# Binder side chains at a surface of the copper chaperone PCu(A)C

A surface that mixes methionines and histidines with charged side chains and glycine-containing loops poses an awkward chemical problem: a binder must cover nonpolar atoms without stranding polar ones. The copper chaperone PCu(A)C from Paracoccaceae presented such a surface to a 78-residue minibinder. All structures and binding outcomes described here came from computational prediction, not measurement.

Target sequence: MKRLLTAALCLATTPAFAGGITIDDAYARASRPGAPTGAMFMAITNTAETADRLIGAASPVAQMVELHTHIEADGIMRMRPIEGGIEVQAGQTHMLQRGGDHVMLMGVTETLENGDVVPLVLTFEQAGEVELEVVVDNDREQGHGN

Starting binder: DIRNVKFPLMLKFEEAGGDPMEDSDEVQDFIEEKYEKFKEENPLDEEELDEKFYKSIEKEFEKFIKEFLKRKREEAAQ

A model of the two together, with the target as the first chain:
Amino acid sequence: MKRLLTAALCLATTPAFAGGITIDDAYARASRPGAPTGAMFMAITNTAETADRLIGAASPVAQMVELHTHIEADGIMRMRPIEGGIEVQAGQTHMLQRGGDHVMLMGVTETLENGDVVPLVLTFEQAGEVELEVVVDNDREQGHGN
Amino acid sequence: DIRNVKFPLMLKFEEAGGDPMEDSDEVQDFIEEKYEKFKEENPLDEEELDEKFYKSIEKEFEKFIKEFLKRKREEAAQ
């Protein structure tokens, strides 16, 4: 008789939760159809009593995953990697959104198509690794990019 | 596969101060147009094609993105 020690793998849904960090409304989009670049957006809530910091991100579908922000310099919005990560204060919900902080995917191995599910691991200083699955929605927020 | 050449080219664009997500359509169009023309003129297997294309376009691309970013900066200043 075989043992029943096989743990059922439960797919992480939105929201994801670990160590006081809750992730809601996560989605990904490509920069354009067929592009090797994409971005992920989400709401990050820190329910802990102390600040935390998002310091890293990784996904098996991209050769490089970076935390980026937009800064204004000389009247121009520029995208820059974030040094030192993204702080999320105790009780804060911090938005990763277009025109602000976001997760950048570069060198994606497959085209990001609507309905695809992209695995993502976020690394927080206090909470540690937070695993989630991010749906691709290329039509979100700026109208439809059909 | 054009993505194998787009990735390193878009990385150069980012390193020069560009936004590979929001303000990159013209840059990606440049790459795609040059790649398709190169592919038509050079019937090679995919891996060899991508390597030769990258080497053939690298300097022209660097010049293109410098001019593109300069124009964007000038437009924003006006």
């Amino acid at each position: 008789m075989k043992r029943l020690l096989t743990a059922a793998l439960c797919l992480a849904t939105t929201p994801a939760f670990a160590g006081g960090i809750t992730i809601d409304d996560a989605y990904a989009r490509a920069s354009r159809p067929g592009a090797p670049t994409g971005a992920m957006f989400m709401a990050i809530t820190n329910t802990a009593e102390t600040a935390d910091r998002l310091i890293g991100a990784a996904s098996p579908v991209a050769q490089m995953v970076e935390l980026h922000t937009h800064i204004e310099a000389d009247g121009i919005m520029r995208m820059r990697p974030i040094e030192g990560g993204i702080e999320v204060q105790a009780g804060q919900t911090h938005m990763l959104q277009r025109g602000g902080d976001h997760v950048m995917l570069m060198g994606v191995t497959e085209t990001l198509e609507n309905g695809d599910v992209v695995p993502l691991v976020l690394t927080f200083e206090q909470a540690g690794e937070v695993e989630l699955e991010v749906v691709v929605d290329n039509d979100r927020e700026q109208g439809h990019g059909n | 596969d054009i993505r194998n050449v787009k990735f390193p080219l878009m990385l150069k664009f980012e390193e020069a101060g560009g936004d590979p997500m929001e303000d990159s359509d013209e840059v990606q169009d440049f790459i795609e147009e040059k790649y398709e023309k190169f592919k038509e003129e050079n019937p090679l297997d995919e891996e060899e094609l991508d390597e030769k294309f990258y080497k053939s376009i690298e300097k022209e691309f660097e010049k293109f993105i410098k001019e593109f970013l300069k124009r964007k900066r000038e437009e924003a200043a006006q």

Each round changed the current lead, initially the starting binder, for which no reliable binding arrangement was predicted.

## 1. Met21Tyr

Carrying Met21Tyr, the binder was predicted to lose affinity. Neither the flexible methionine nor the aromatic tyrosine at this loop position gave a dependable complex, so contacts could not explain the decline. The change was discarded.

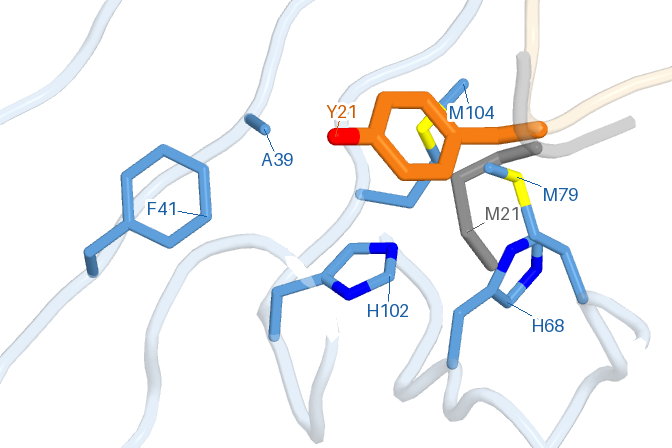
Met21Tyr near target His68, Met79 and Met104, with the old binder laid onto the new pose (old side chain gray, new orange, target residues blue). These views use one predicted model apiece and draw its polar contacts as dashes; the text counts only contacts that most of the models share.

## 2. Phe7Arg/Met10Phe

Against the current lead, Phe7Arg/Met10Phe was computed to be weaker. The pair added a charge and relocated an aromatic ring within helix 1, but placement on the target remained uncertain, and the starting binder was retained.

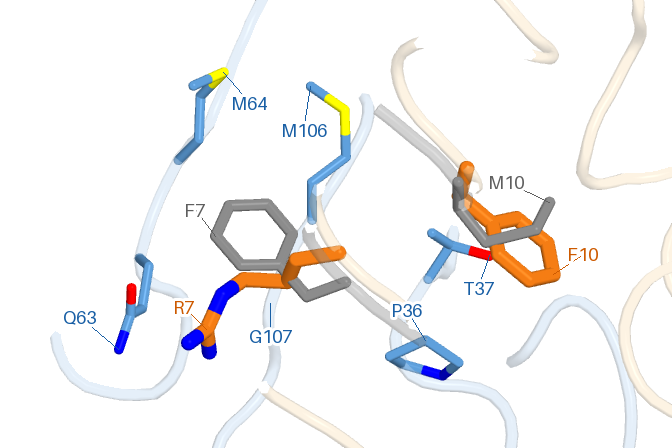
Phe7Arg/Met10Phe with target Pro36, Met64 and Met106.

## 3. Glu14Trp/Gln28Leu

Glu14Trp/Gln28Leu was predicted to be greatly affinity-enhancing and became the current lead. A well-defined complex now emerged. Binder Trp14, in helix 1, lay against target His68, Met79, Pro81 and Met106 and hydrogen-bonded to the Met79 backbone. Binder Leu28, in helix 2, rested on target Arg32, Ala35 and Pro36.

Both changes replaced polar side chains with ones better suited to burial, and the indole offered a hydrogen-bond donor besides. Their individual contributions could not be separated.

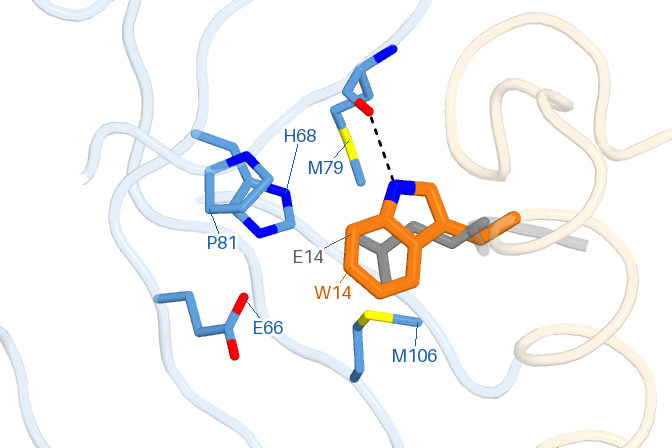
Glu14Trp with target His68, Met79, Pro81 and Met106.

## 4. Arg3Leu/Met21Ile

When Arg3Leu/Met21Ile was introduced, predicted affinity roughly held. In helix 1, binder residue 3 exchanged a hydrogen bond to the target Thr109 backbone for nonpolar contact with Pro36. Binder residue 21 kept target Gly38 and Met104 but traded Ser31, Thr37 and Ala39 for Met79.

Binder Pro20 also left target Met104, and binder Ser24 lost its hydrogen bond to target Ser31. Gains and losses may have cancelled, and the pair was not adopted.

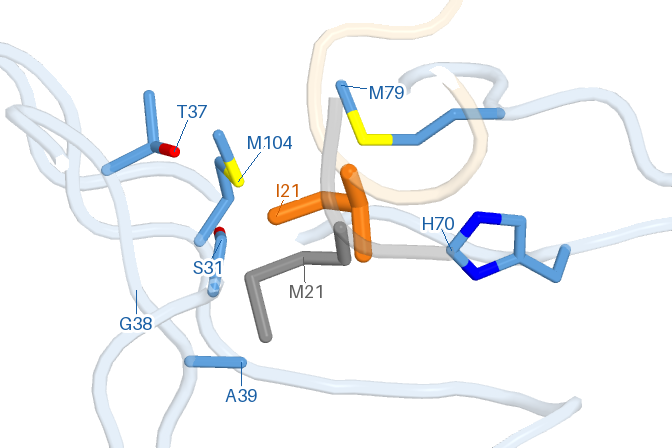
Met21Ile among target Ser31, Gly38, Met79 and Met104.

## 5. Ser24Ala/Leu28Phe

The Ser24Ala/Leu28Phe variant engaged the target less strongly in the model than the current lead did, and was set aside. In helix 2, binder Ala24 still touched target Ser31 but could not hydrogen-bond to it, while Phe28 reached only the partners leucine already had.

Binder Lys6, Met10 and Met21 lost contacts with target Gly34, Pro36 and Thr37, respectively. The larger ring may have disturbed the fit along this stretch, although the missing hydroxyl could also have contributed.

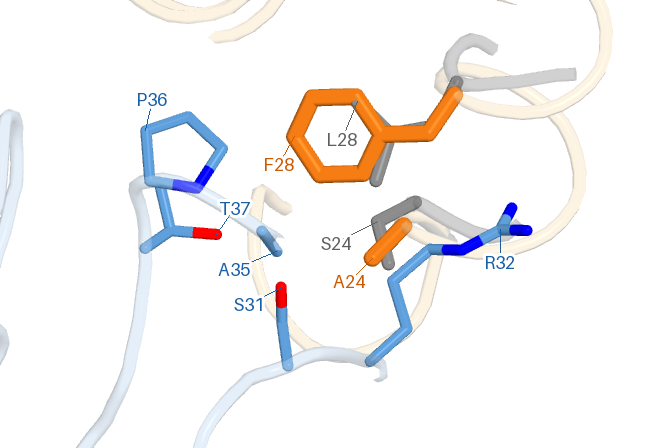
Ser24Ala/Leu28Phe beside target Ser31, Arg32, Ala35 and Pro36.

## 6. Leu28Val/Asp29Met

With Leu28Val/Asp29Met installed, the binder was predicted to be far inferior and no longer had a credible placement. Valine shortened the side chain that had covered target Arg32, Ala35 and Pro36, and methionine could not replace the salt bridge from binder Asp29 to Arg32. Either loss might have been responsible, and neither change was kept.

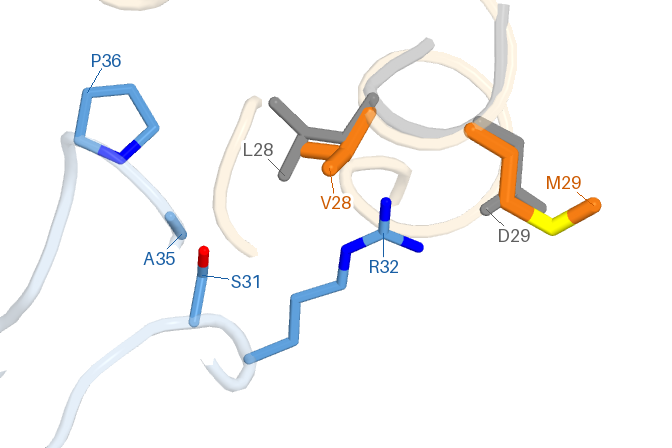
Leu28Val/Asp29Met laid onto the earlier design's pose, near target Arg32, Ala35 and Pro36.

## 7. Ile65Val

Carrying Ile65Val, the binder was expected to keep about the same affinity. This helix 3 position made no persistent target contact with either residue, which probably explained why removing a methyl group mattered little. Isoleucine was retained.

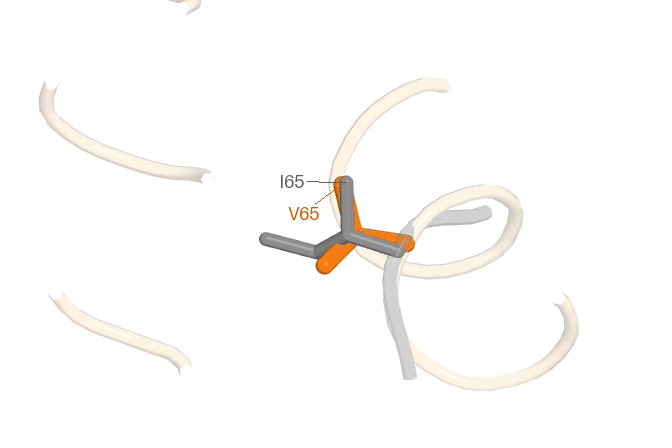
Ile65Val, with no target residue close enough to be drawn.

## 8. Gly17Ala

Against the current lead, Gly17Ala was computed to be much weaker. Binder Gly17, in the loop after helix 1, had only grazed target Arg78, yet alanine left the complex poorly defined. So slight a contact did not explain the loss; the loop may have needed a backbone conformation or close clearance that only glycine allowed. Glycine stayed.

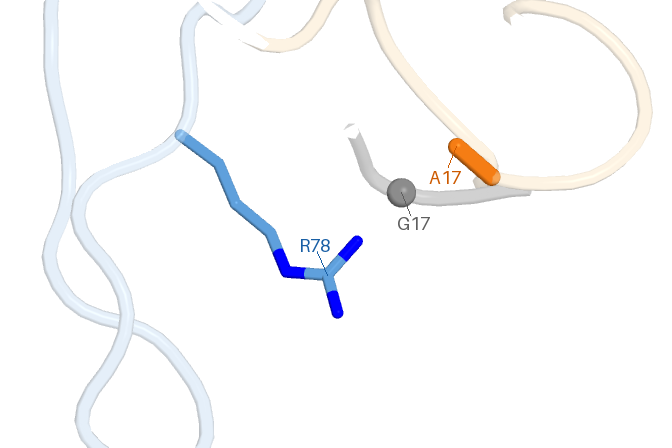
Gly17Ala beside target Arg78.

## 9. Glu22Arg

Glu22Arg was predicted to be severely affinity-lowering and was rejected. Binder Glu22, in the same loop, had lain against target Arg98 and formed a salt bridge with it. Reversing the charge presumably turned attraction into repulsion, and the model found no reliable arrangement for the variant.

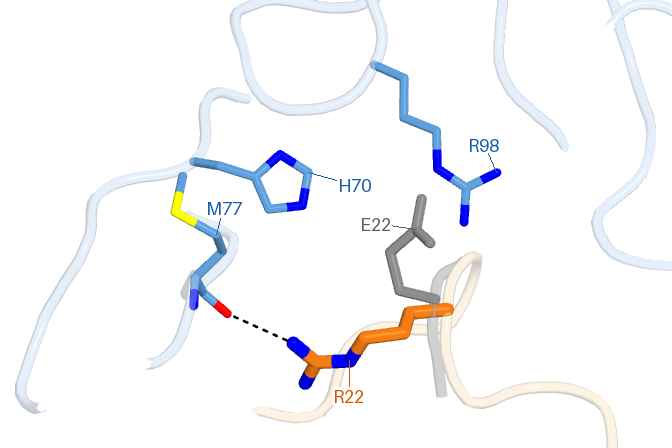
Glu22Arg near target His70, Met77 and Arg98.

## 10. Leu11Ile/Glu32Gly

When Leu11Ile/Glu32Gly was introduced, predicted affinity fell sharply and the binder's placement became uncertain. Binder Leu11 had touched target Met106, and binder Glu32 had formed a salt bridge with target Arg32. Isoleucine altered the shape of the former, while glycine removed the latter's charge and may have loosened helix 2. The pair was dropped, with neither change singled out as the cause.

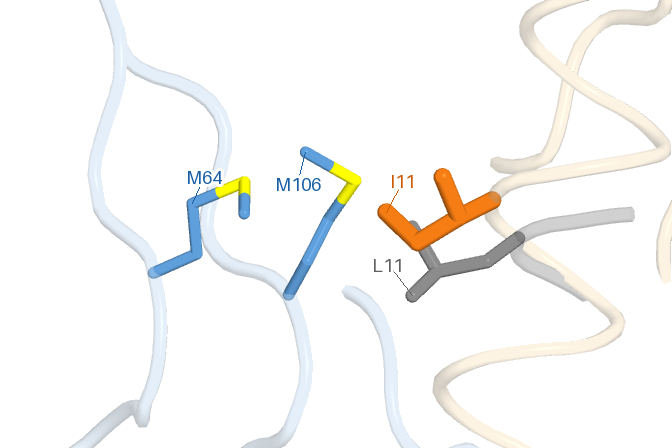
Leu11Ile with target Met64 and Met106.

## 11. Lys6Tyr

The Lys6Tyr variant was predicted to engage the target less strongly than the current lead did. Tyrosine preserved this helix 1 position's contact with target Pro36 but lost the hydrogen bond to the Gly34 backbone. Binder Met10, Met21 and Ser24 also lost interactions with target Pro36, Thr37 and Ser31, respectively. Lysine, which was kept, apparently suited the loop by combining a nonpolar stem with a flexible donor.

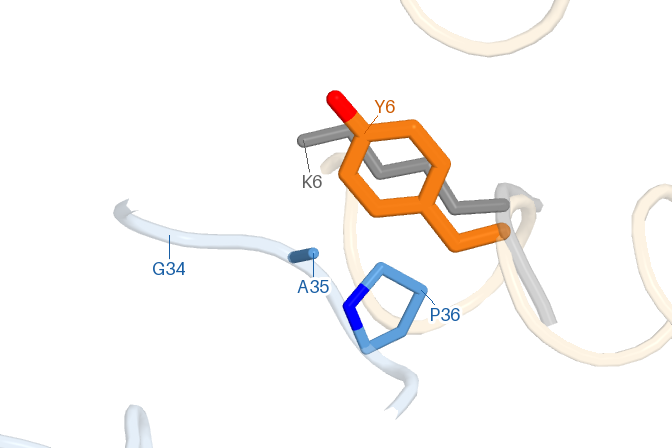
Lys6Tyr beside target Gly34, Ala35 and Pro36.

## 12. Asp29Glu

With Asp29Glu installed, the binder was computed to be inferior. The salt bridge to target Arg32 survived, although binder Met21 lost contact with target Thr37. The extra methylene may have shifted helix 2 or made the ion pair costlier to order, suggesting that length mattered as well as charge. Aspartate remained.

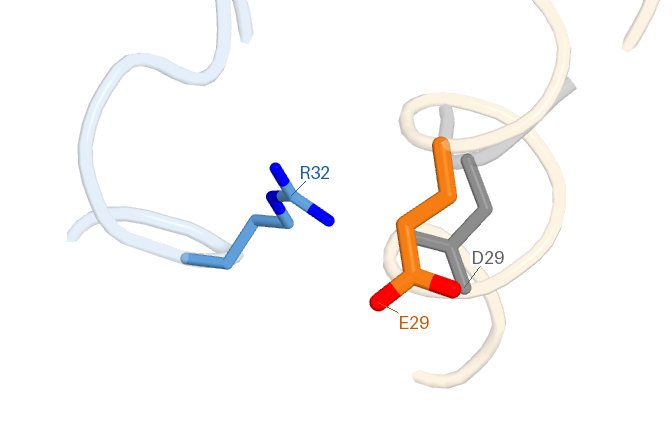
Asp29Glu with target Arg32.

## 13. Leu11Ala/Lys72Leu

Carrying Leu11Ala/Lys72Leu, the binder was predicted to lose affinity, and the current lead stood. Binder Ala11 no longer reached target Met106, and Leu72 in helix 3 gave up lysine's marginal contact with target Ile76. Binder Pro20 moved from target Met104 to Thr37. Uncovering Met106 seemed the likelier cause, but neither change was tested alone.

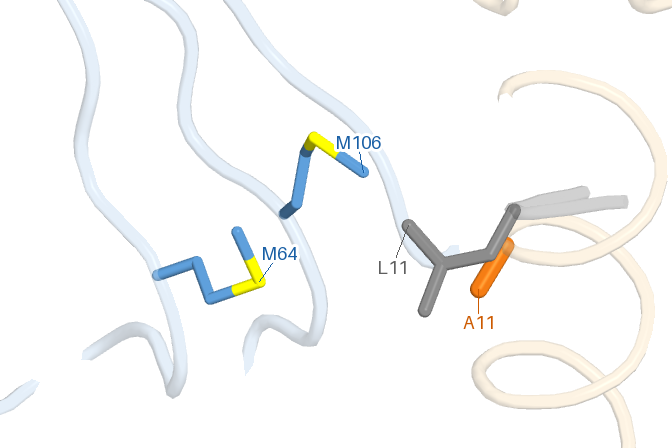
Leu11Ala near target Met64 and Met106.

## 14. Phe7Thr/Met21Ile

Against the current lead, Phe7Thr/Met21Ile was computed to be stronger, and it was carried forward. The smaller binder Thr7 kept target Met106 and Gly107 while releasing Gln63 and Met64. Binder Ile21 exchanged methionine's contacts for target Met79, Pro20 moved from target Met104 to Met106, and Ser24 lost its bond to target Ser31.

Added contact thus did not account for the gain. Removing the bulky ring may instead have let helix 1 and the loop settle more comfortably.

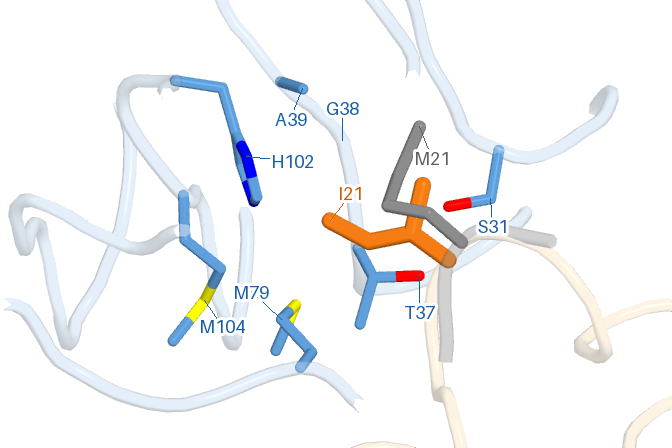
Met21Ile with target Thr37, Gly38, Met79 and Met104.

## 15. Arg3Leu

Arg3Leu was predicted to be affinity-enhancing and gave the new current lead. Binder residue 3 surrendered hydrogen bonds to target Thr111 and the Thr109 backbone, lying instead against Pro36, Glu110 and Thr111. Binder Trp14 and Ile21 both gained target Met104, and the Ile21 backbone hydrogen-bonded to target Ser31.

Nonpolar burial here probably outweighed polar bonds that competed with water. The variant differed from that of round 4 only in having threonine at position 7, which suggested that Phe7Thr helped in this setting.

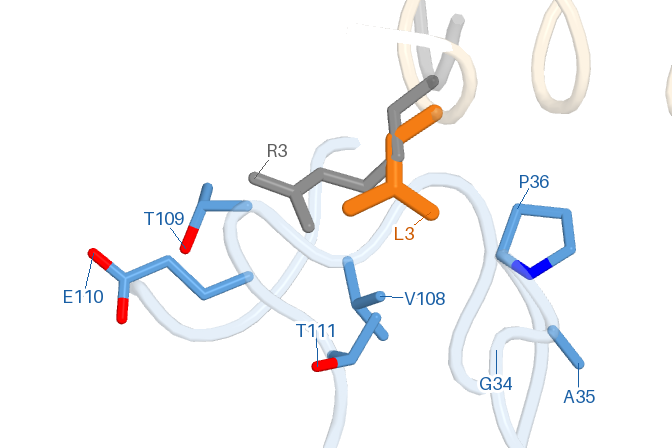
Arg3Leu among target Pro36, Thr109, Glu110 and Thr111.

## 16. Trp14Phe/Asp19Ser

When Trp14Phe/Asp19Ser was introduced, predicted affinity fell steeply, and the pair was rejected. The binder shifted on the target. Its Phe14 kept target Met79 and Met104 and gained Thr37, but lost Met64 and His68; lacking the indole donor, it bonded to Met79 only backbone to backbone. In the loop, Ser19 lost aspartate's hydrogen bond to target His70.

Binder Leu3 slid from target Glu110 and Thr111 to Gly107, which Thr7 vacated. New backbone hydrogen bonds from binder Glu15 and Ala16 to target Arg80 and Arg78 apparently did not compensate. Either change could have driven the shift.

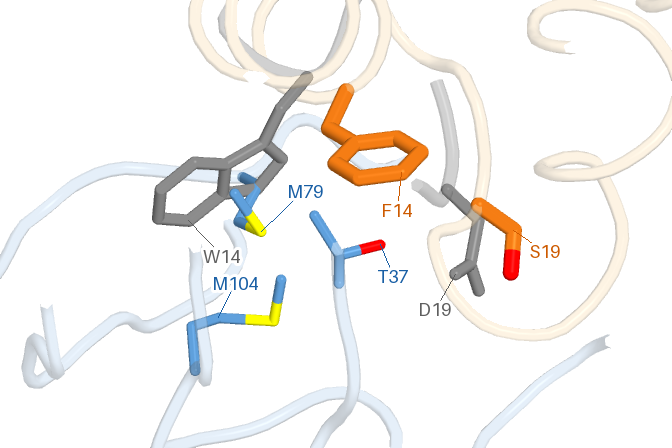
Trp14Phe/Asp19Ser near target Thr37, Met79 and Met104, with the old binder laid onto the new pose.

## What the predictions favored

The best design overall came from round 15 and carried Arg3Leu/Phe7Thr/Glu14Trp/Met21Ile/Gln28Leu. It was predicted to bind far better than the starting binder, with a confidently modelled interface.

Final binder: DILNVKTPLMLKFWEAGGDPIEDSDEVLDFIEEKYEKFKEENPLDEEELDEKFYKSIEKEFEKFIKEFLKRKREEAAQ

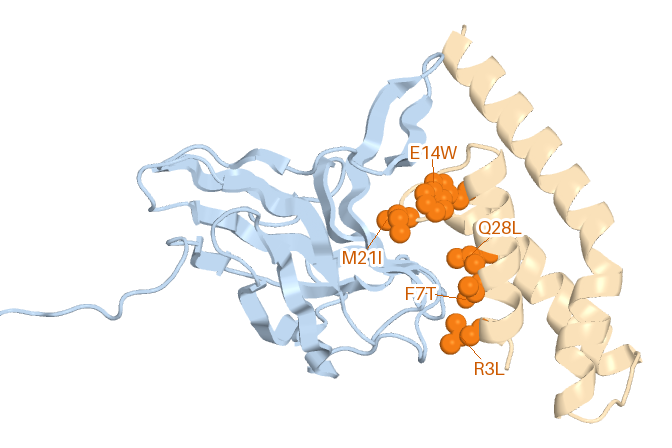
The final complex, with the target pale blue, the binder pale orange and side chains differing from the start as orange spheres.

The predictions favored nonpolar cover for the target's methionines, supplied by binder Trp14, Leu11, Pro20 and Ile21, with the tryptophan also donating a backbone-directed hydrogen bond. Around target Pro36 they favored aliphatic side chains, namely binder Leu3, Met10 and Leu28, together with Lys6 as a donor to target Gly34. Small Thr7 suited the neighborhood of target Gly107.

Acidic side chains completed the interface: binder Asp25, Asp29 and Glu32 around target Arg32, Glu22 against target Arg98, and Asp19 at target His70. Several of these preferences rested on paired changes or modelled contacts alone.

The clearest things to avoid, judging from single changes, were a side chain at binder position 17, a positive charge at 22, tyrosine at 6 and a longer acid at 29. Overall, the models favored closely fitting nonpolar groups bordered by well-placed carboxylates, on a loop that kept its glycine.